User: The target is a bacterial protein of the thioesterase superfamily, possibly a single domain: METQELNTHLKFNKKFGQLIEIGEDTAKVRLETTEDMAVDEEGLVHGGFTFGAADFCAMATVNHPYVVLVRSQCEFMAPVKVGDVVEFESETIMKEKRKHEIKVVGTINEIKVFEGIFGCVILDKHVLKRK

The starting design is a 94-residue minibinder: SIEGLTANELIKKIIINLKKILRKAGLSVDANNWKLLVVMRMMQKLSAEELRRILRSARRAARDPAAAQRYAGYFRRGSDAALRQLLRDLADAN

Co-folded model of the target and the binder:
């Protein structure tokens, strides 16, 4: 077990993204999709769950208590259906002072269904503390 | 050895080789991700023996430009019928 402990997003519900590991400038998250994520009777999974798990993966990659997402550019490259398991893998692609950019790829059985770049900043205190 | 792989492991390896076939034929893998999911769901209904036959043929075709072009043609057509025929042809190529 050569993974770091999670130091951010501690209240993030594991149902919406289970942390598998945090490596050096990398992380892995698993999303097991369920009926309450569906948008219709065909079982199409709402893209917000895919995005949410990918964002968690990116924030876990930075793994700082005061990390804040500030932008994202992503593509939903194929539909996700209830029962699919999406595996997210990330890597830091840029670090410059307090700014980090994280690339996240989500796959179902080696088929890419999501790809995104997550821009975040590391603050010196919690974003909701203004003083 | 492919004899010891689970059905899910076989499906993953087949998908890897279908991606190689698409690349060798000059097609974008990303543009075909939806069709690859359709094929994956079709393969989940196949026996391990059928999956092993498909894997062997897909690995061969991934290294053969002419075969790659022929099999990639099913992705260009893209219908469920075409994709089902792709799997039948791969299974029967042995």
């Amino acid at each position: 077990m050569e993974t770091q402990e999670l130091n951010t997003h501690l209240k993030f519900n594991k149902k919406f993204g289970q942390l598998i590991e945090i490596g050096e400038d990398t992380a892995k998250v698993r999303l097991e999709t369920t009926e309450d994520m569906a948008v219709d009777e065909e079982g199409l999974v709402h893209g917000g769950f895919t995005f949410g798990a990918a964002d968690f993966c990116a924030m876990a990659t930075v793994n700082h208590p005061y990390v804040v997402l500030v932008r994202s550019q992503c593509e939903f490259m194929a539909p996700v259906k209830v029962g699919d398991v999406v595996e997210f893998e990330s890597e830091t692609i840029m670090k410059e002072k307090r700014k980090h950019e994280i690339k996240v790829v989500g796959t179902i059985n080696e088929i890419k269904v999501f790809e995104g770049i997550f821009g975040c900043v590391i603050l010196d205190k919690h974003v909701l503390k203004r003083k | 050895s492919i004899e010891g792989l689970t059905a899910n492991e076989l499906i993953k390896k087949i998908i890897i080789n279908l991606k190689k076939i698409l690349r060798k034929a000059g097609l974008s893998v990303d543009a075909n991700n939806w069709k690859l999911l359709v094929v994956m769901r079709m393969m989940q209904k196949l026996s391990a023996e059928e999956l092993r036959r498909i894997l062997r043929s897909a690995r061969r075709a991934a290294r053969d430009p002419a075969a790659a072009q022929r099999y990639a043609g099913y992705f260009r057509r893209g219908s469920d019928a075409a994709l089902r025929q792709l799997l039948r042809d791969l299974a029967d190529a042995n």

Where do they meet?

Advisor: The site comprises target strand residues Asp84, Ile108, Ile111 and Lys112, and loop residues Met77, Ala78, Pro79, Lys81, Asn109 and Glu110. The binder presents its first two helices and the loop between them. In what follows, residues numbered below 50 are the binder's and higher ones the target's. Every structure and binding effect discussed here is computed, not measured.

User: Asn33 touches Ile111 and Lys112 and hydrogen-bonds to the Lys112 backbone, while Leu36 rests on Ile111. Is the effect on affinity of aspartate in place of Asn33 and glycine in place of Leu36 positive, negative, or null?

Advisor: Strongly negative, in the prediction. No reliable pose emerges. Glycine probably sacrifices packing and helix stability, and aspartate may bury a charge, but their effects cannot be separated. The starting design stays the running best, the basis of each trial until something beats it.

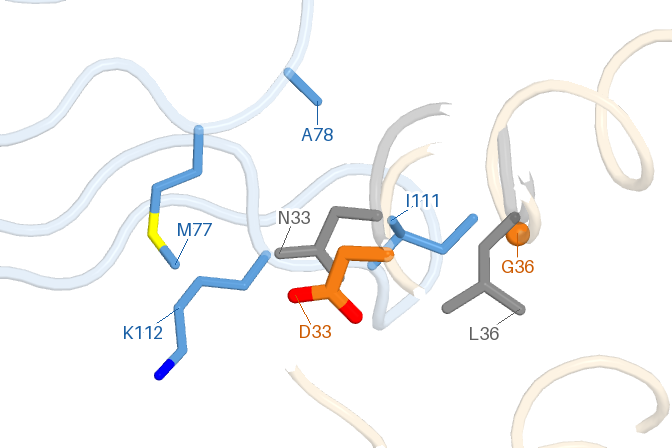
Aspartate at 33 and glycine at 36 near Ile111 and Lys112, with old side chains gray, new ones orange and target residues blue. The close-ups each come from a single predicted structure, whose polar contacts are dashed; only those that persist from model to model count as bonds in the text.

User: Before I order tyrosine alone in place of that same Asn33, does it hurt binding?

Advisor: Yes, predicted binding suffers. Tyrosine still touches Ile111 and Lys112 but lacks the backbone hydrogen bond, and Leu37 leaves Ala78 and Ile108. A new salt bridge from Lys12 to Glu87 apparently cannot compensate.

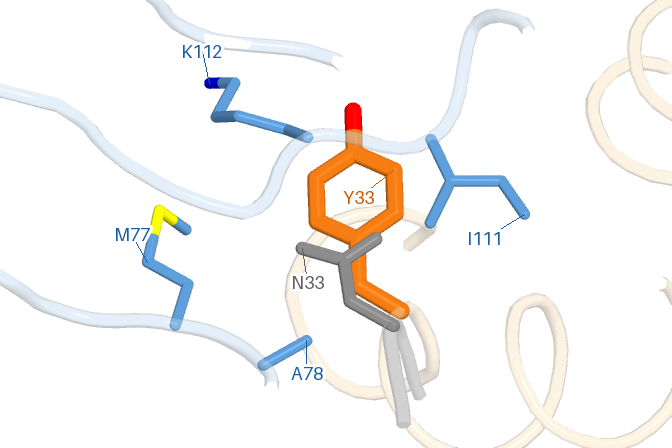
Tyrosine at 33 with target Met77, Ala78, Ile111 and Lys112.

User: Ile15, in the first helix, lies against Glu110 and Ile111. What is the effect of lysine in its place?

Advisor: Negative, and predicted to be large. The binder cannot be placed with confidence, plausibly because a charge is a poor partner for hydrophobic Ile111.

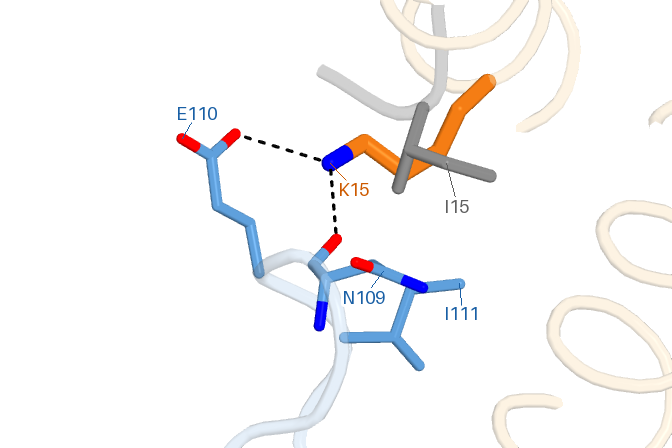
Lysine at 15 with target Asn109, Glu110 and Ile111.

User: Lys19, also in that helix, hydrogen-bonds to the Glu110 backbone. Asp30, in the loop, touches Met77 and pairs with Lys112, near like-charged Glu115. Would you expect phenylalanine in place of Lys19 and glutamate in place of Asp30 to destabilise the complex?

Advisor: No, the complex is predicted to be stabilised, and this becomes the running best. Phe19 covers Glu110 and Ile111, and Glu30 keeps the aspartate's partners, although Ile15 no longer presses on Glu110, nor Asn33 on Lys112. The ring's nonpolar contact may explain the gain, but neither substitution is tested alone.

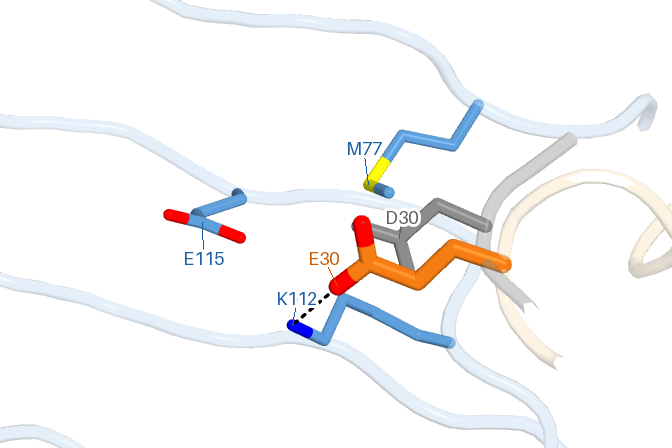
Glutamate at 30 with target Met77, Lys112 and Glu115.

User: Ile15 and Asn33 both touch Ile111, and Asn33 retains its backbone bond. Could you help me understand how tryptophan in place of Ile15 and methionine in place of Asn33 affect recognition?

Advisor: Predicted recognition suffers badly, leaving no trustworthy pose. Tryptophan may be too bulky, and methionine lacks the amide that presumably secures the Lys112 backbone.

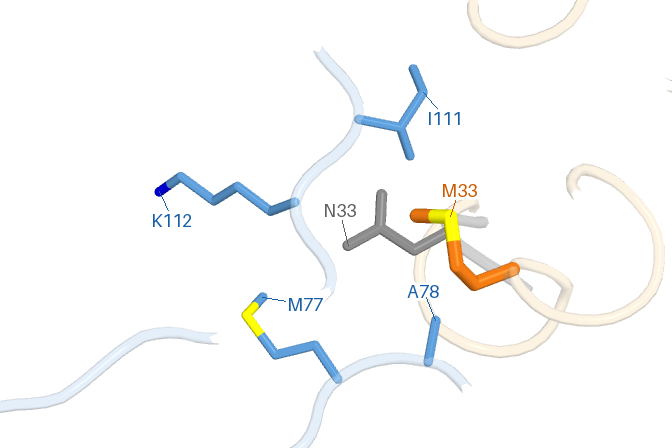
Methionine at 33 with target Met77, Ala78, Ile111 and Lys112.

User: Leu37, a turn past Asn33 in the second helix, contacts Ile108 and Ile111. Judge aspartate in place of Asn33 with valine in place of Leu37: does binding drop?

Advisor: Yes, computed binding drops sharply. Asp33 touches Ile111 and Lys112 without the backbone bond, while Val37 meets Ala78, Pro79 and Ile111 but misses Ile108. Either loss could matter. Unlike asparagine, a charged aspartate side chain cannot donate a hydrogen bond.

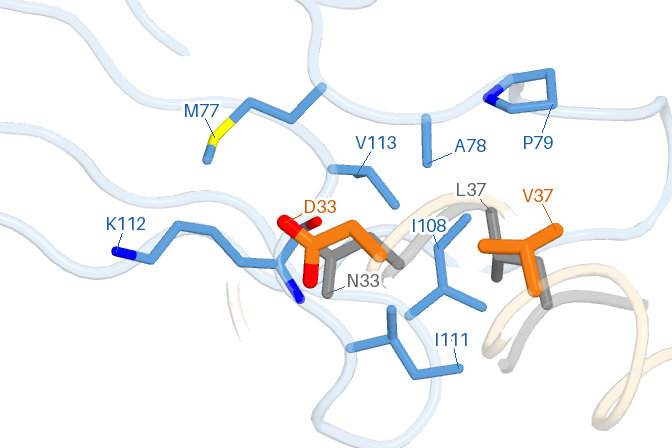
Valine at 37 and aspartate at 33 with target Pro79, Ile108, Ile111 and Lys112.

User: Lys12, in the first helix, leans on Asn109, and Leu36 on Ile111. Is the effect of threonine in place of Lys12 and methionine in place of Leu36 positive, negative, or null?

Advisor: About null for predicted affinity, so the running best stands. Thr12 hydrogen-bonds to Asn109 and Met36 still reaches Ile111, suggesting that another long hydrophobic side chain can do leucine's job.

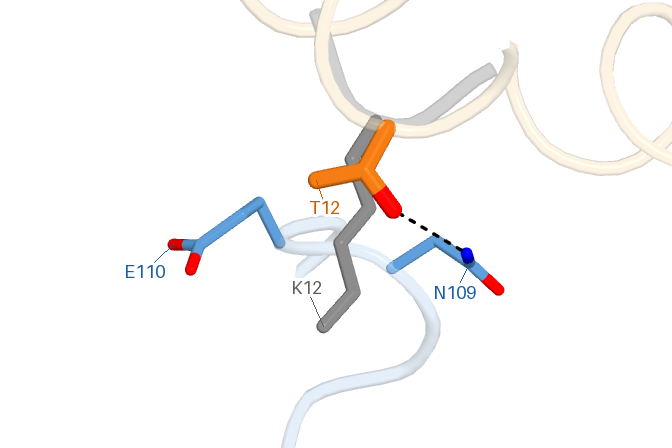
Threonine at 12 with target Asn109 and Glu110.

User: Ile15 sits against Ile111. Before I put phenylalanine in its place on the order sheet, does it hurt binding?

Advisor: Yes, modelled binding suffers greatly. The ring keeps Ile111, and Ile11 now meets Asn109, but Asn8 loses its hydrogen bond to Asn109 and Ile16 leaves Glu110. The extra bulk probably shifts the first helix, so hydrophobicity alone seems insufficient.

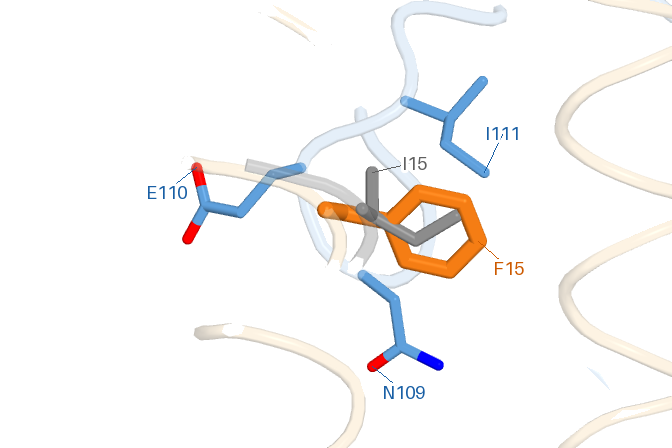
Phenylalanine at 15 with target Asn109, Glu110 and Ile111.

User: In the second helix, Met40 spans Ile108, Asn109 and Ile111, while Arg41 touches Lys81 and forms a salt bridge with Asp84. What does alanine in place of each do to binding?

Advisor: Negative, heavily so by prediction, with no dependable pose. Alanine is presumably too short to replace the packing and has no charge for the bridge. Which loss costs more is unresolved.

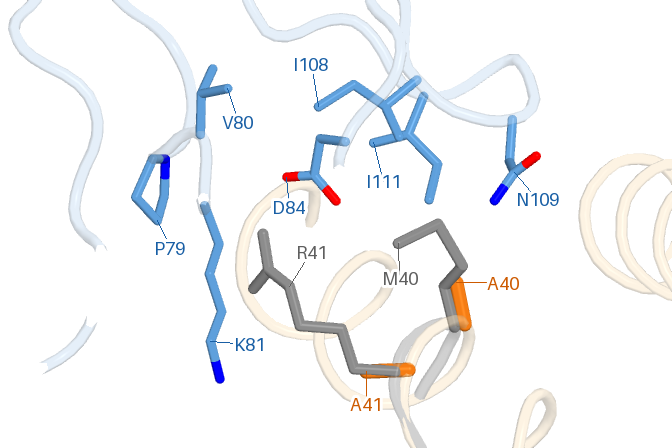
Alanines at 40 and 41 with target Lys81, Asp84, Ile108, Asn109 and Ile111.

User: Given Leu36's contact with Ile111 and Arg41's bridge to Asp84, would you expect threonine in place of Leu36 and glutamate in place of Arg41 to destabilise the complex?

Advisor: Yes, severe destabilisation is expected, and the binder's position becomes uncertain. Glutamate would likely repel Asp84, while threonine offers Ile111 less nonpolar surface.

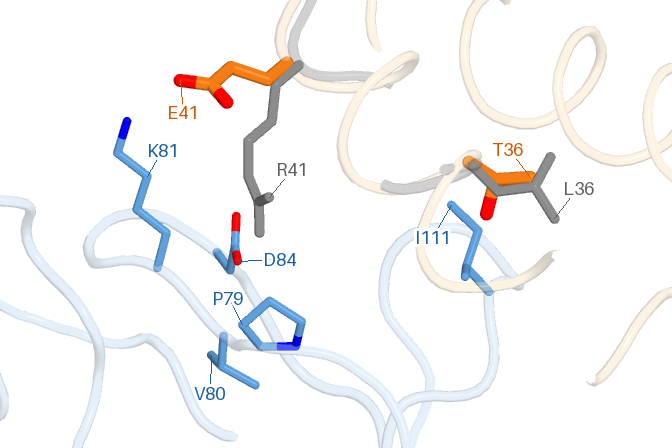
Glutamate at 41 and threonine at 36, laid onto the earlier design's pose, with target Lys81, Asp84 and Ile111.

User: Lys12 touches Asn109, and Asn33 engages Ile111 and the Lys112 backbone. I wonder how histidine in place of Lys12 and tryptophan in place of Asn33 affect recognition.

Advisor: Recognition is predicted to suffer greatly. There is no credible pose to inspect, but the earlier tyrosine suggests that a large ring at 33 forfeits the backbone bond. Histidine's share is unknown.

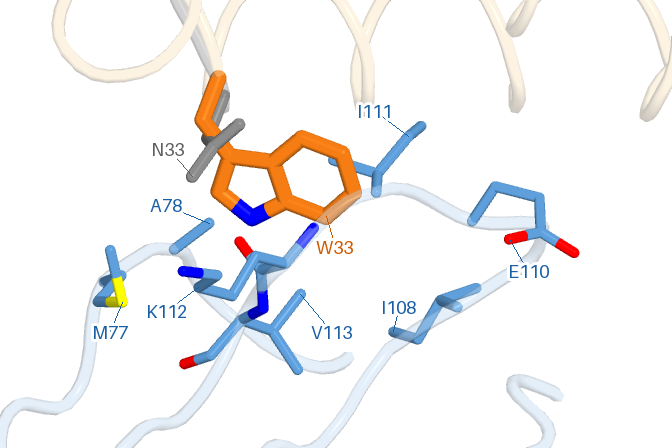
Tryptophan at 33, laid onto the earlier design's pose, with target Met77, Ala78, Ile111 and Lys112.

User: Leu36 and Met40 share Ile111, and Met40 also reaches Ile108 and Asn109. Judge valine in place of each: does binding drop?

Advisor: Yes, predicted binding drops steeply, and no convincing complex appears. Valine is shorter and branches next to the backbone, so it may both fall short of the target and weaken the helix.

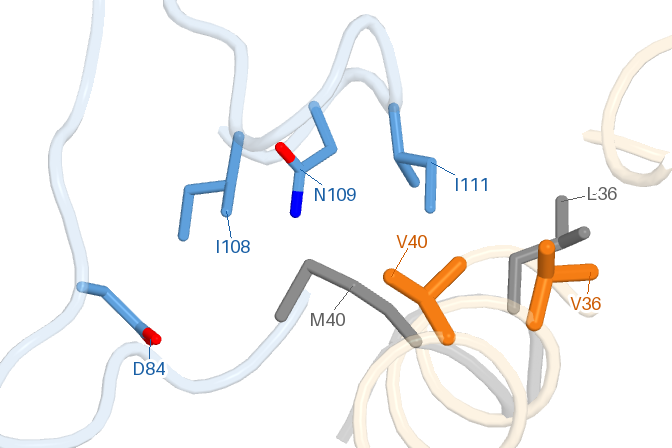
Valines at 36 and 40 with target Ile108, Asn109 and Ile111.

User: Phe19 covers Glu110 and Ile111, and Leu36 also meets Ile111. Is the effect of leucine in place of Phe19 and valine in place of Leu36 positive, negative, or null?

Advisor: Strongly negative for computed affinity. Leu19 only grazes Glu110, though Val36 keeps Ile111. Lys12 gains contact with Glu110, and Asn8 loses its bond to Asn109. The two smaller side chains probably loosen the fit around Ile111.

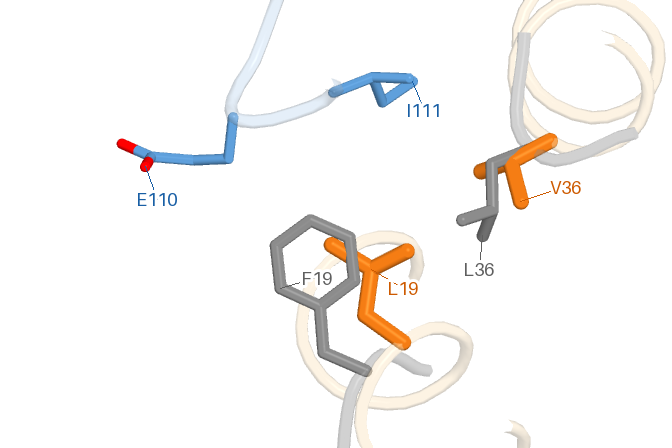
Leucine at 19 and valine at 36 with target Glu110 and Ile111.

User: Glu30 touches Met77 and pairs with Lys112, while Met40 lies across Ile108, Asn109 and Ile111. Before I order tyrosine in place of Glu30 and isoleucine in place of Met40, do they hurt binding?

Advisor: Yes, expected binding suffers severely, with no reliable placement. Tyrosine cannot supply the salt bridge, and isoleucine lacks methionine's flexible reach. Either could be responsible.

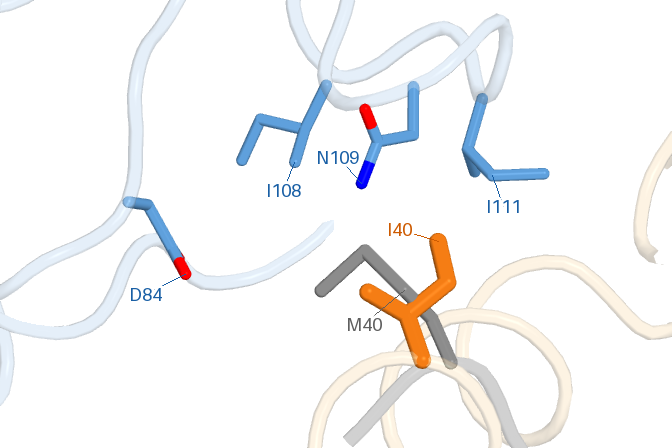
Isoleucine at 40 with target Asp84, Ile108, Asn109 and Ile111.

User: Leu37 nestles against Ile108 and Ile111. What is the effect on binding of tyrosine in its place?

Advisor: Positive, by prediction, so Tyr37 joins the running best. It lies against Ala78 and Pro79 instead, and hydrogen-bonds to the Pro79 backbone. Lys12 gains a salt bridge with Glu110, while Phe19 and Asn33 leave Ile111 and Glu30 leaves Met77. The new hold on the target loop and the added bridge plausibly outweigh those losses.

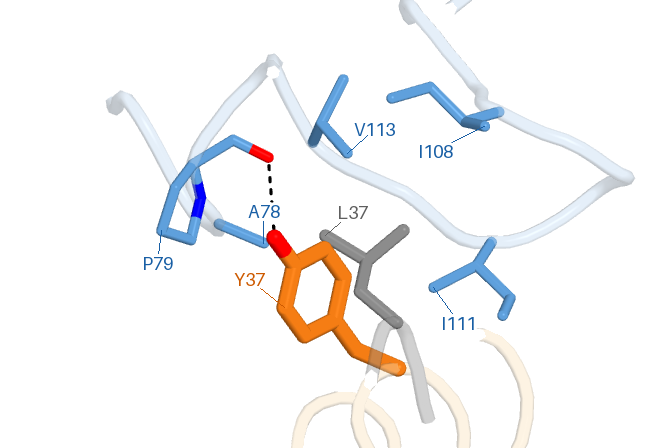
Tyrosine at 37 with target Ala78, Pro79, Ile108 and Ile111.

User: Glu30 pairs with Lys112 near Glu115, and Gln44, in the second helix, just brushes Asp84. Would you expect aspartate in place of Glu30 and glutamate in place of Gln44 to destabilise the complex?

Advisor: No, the modelled complex is stabilised, and both substitutions enter the running best. Asp30, the starting residue restored, keeps Lys112 and is clear of Glu115. Glu44 forms a salt bridge with Lys81, although it sits near Asp84 and Arg41's charge is now close to Lys81. The overall charge balance probably improves, but neither substitution can take sole credit.

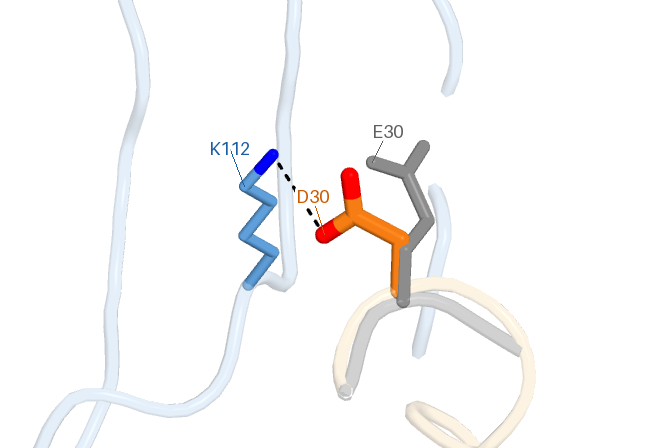
Aspartate at 30 with target Lys112.

User: Phe19 rests on Glu110, and Tyr37 holds Ala78 and Pro79. Could you explain how aspartate in place of Phe19 and isoleucine in place of Tyr37 affect recognition?

Advisor: Predicted recognition suffers badly. Asp19 finds no lasting contact, perhaps repelled by Glu110. Ile37 touches Pro79, Ile108, Ile111 and Val113 but lacks the backbone bond. Glu44 also loses Lys81, and Asp30 nears Glu115 again. Extra hydrophobic contact apparently cannot repay these costs.

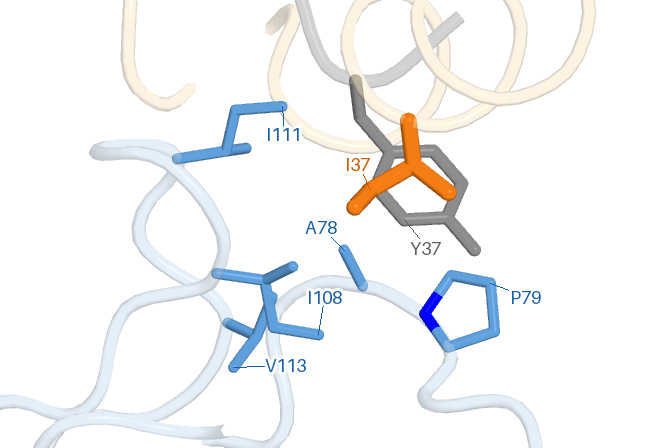
Isoleucine at 37 with target Pro79, Ile108, Ile111 and Val113.

User: Met40 contacts Ile108, Asn109 and Ile111, and Glu44 pairs with Lys81. Judge leucine in place of Met40 with tyrosine in place of Glu44: does binding drop?

Advisor: Yes, a large drop is predicted. Leu40 keeps Asn109 and Ile111 but misses Ile108, and Tyr44 trades the salt bridge for a hydrogen bond to Asn109. The Lys12 bridge and Tyr37's backbone bond also disappear, suggesting that the pair disturbs the wider interface.

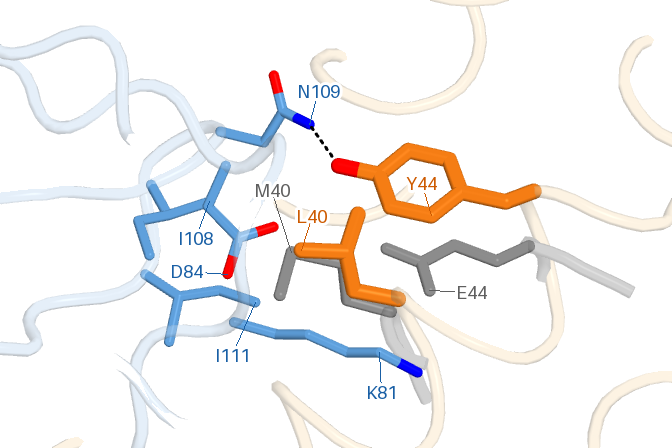
Leucine at 40 and tyrosine at 44 with target Lys81, Asp84, Ile108, Asn109 and Ile111.

User: Which design is best overall?

Advisor: The one with phenylalanine in place of Lys19, tyrosine in place of Leu37 and glutamate in place of Gln44. It is predicted to bind far better than the start, and its interface is modelled with confidence. Its sequence is: SIEGLTANELIKKIIINLFKILRKAGLSVDANNWKLYVVMRMMEKLSAEELRRILRSARRAARDPAAAQRYAGYFRRGSDAALRQLLRDLADAN

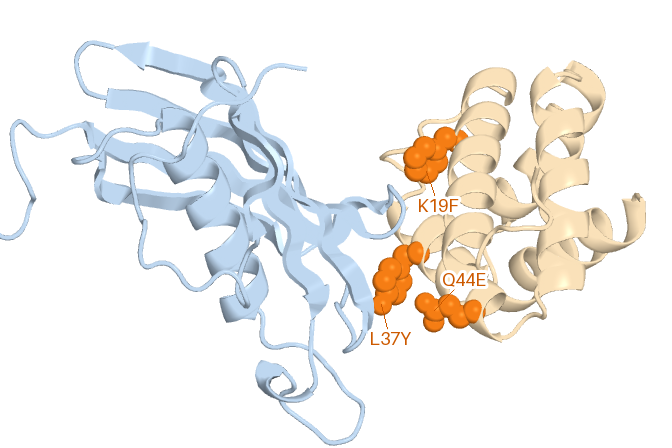
The whole final complex, target pale blue and binder pale orange, with side chains that differ from the start as orange spheres.

User: What does this target want from a binder?

Advisor: The predictions favor closely fitted hydrophobic side chains around target Ile111 and Ile108: isoleucine at binder position 15, leucine or perhaps methionine at 36, and methionine at 40, with Phe19 nearby on Glu110. They also favor hydrogen bonds to the target backbone, from Asn33 to Lys112 and from Tyr37 to Pro79. Around these, Asp30 pairs with Lys112, Arg41 with Asp84 and Glu44 with Lys81, while Asn8 bonds to Asn109.

Single substitutions argue against lysine or phenylalanine at 15 and tyrosine at 33. Less certainly, because they come from paired substitutions, the predictions also discourage other replacements of Asn33, short side chains at 36, small or branched ones at 40, valine or isoleucine at 37, loss of the ring at 19, and removal of the complementary charges at 30, 41 and 44.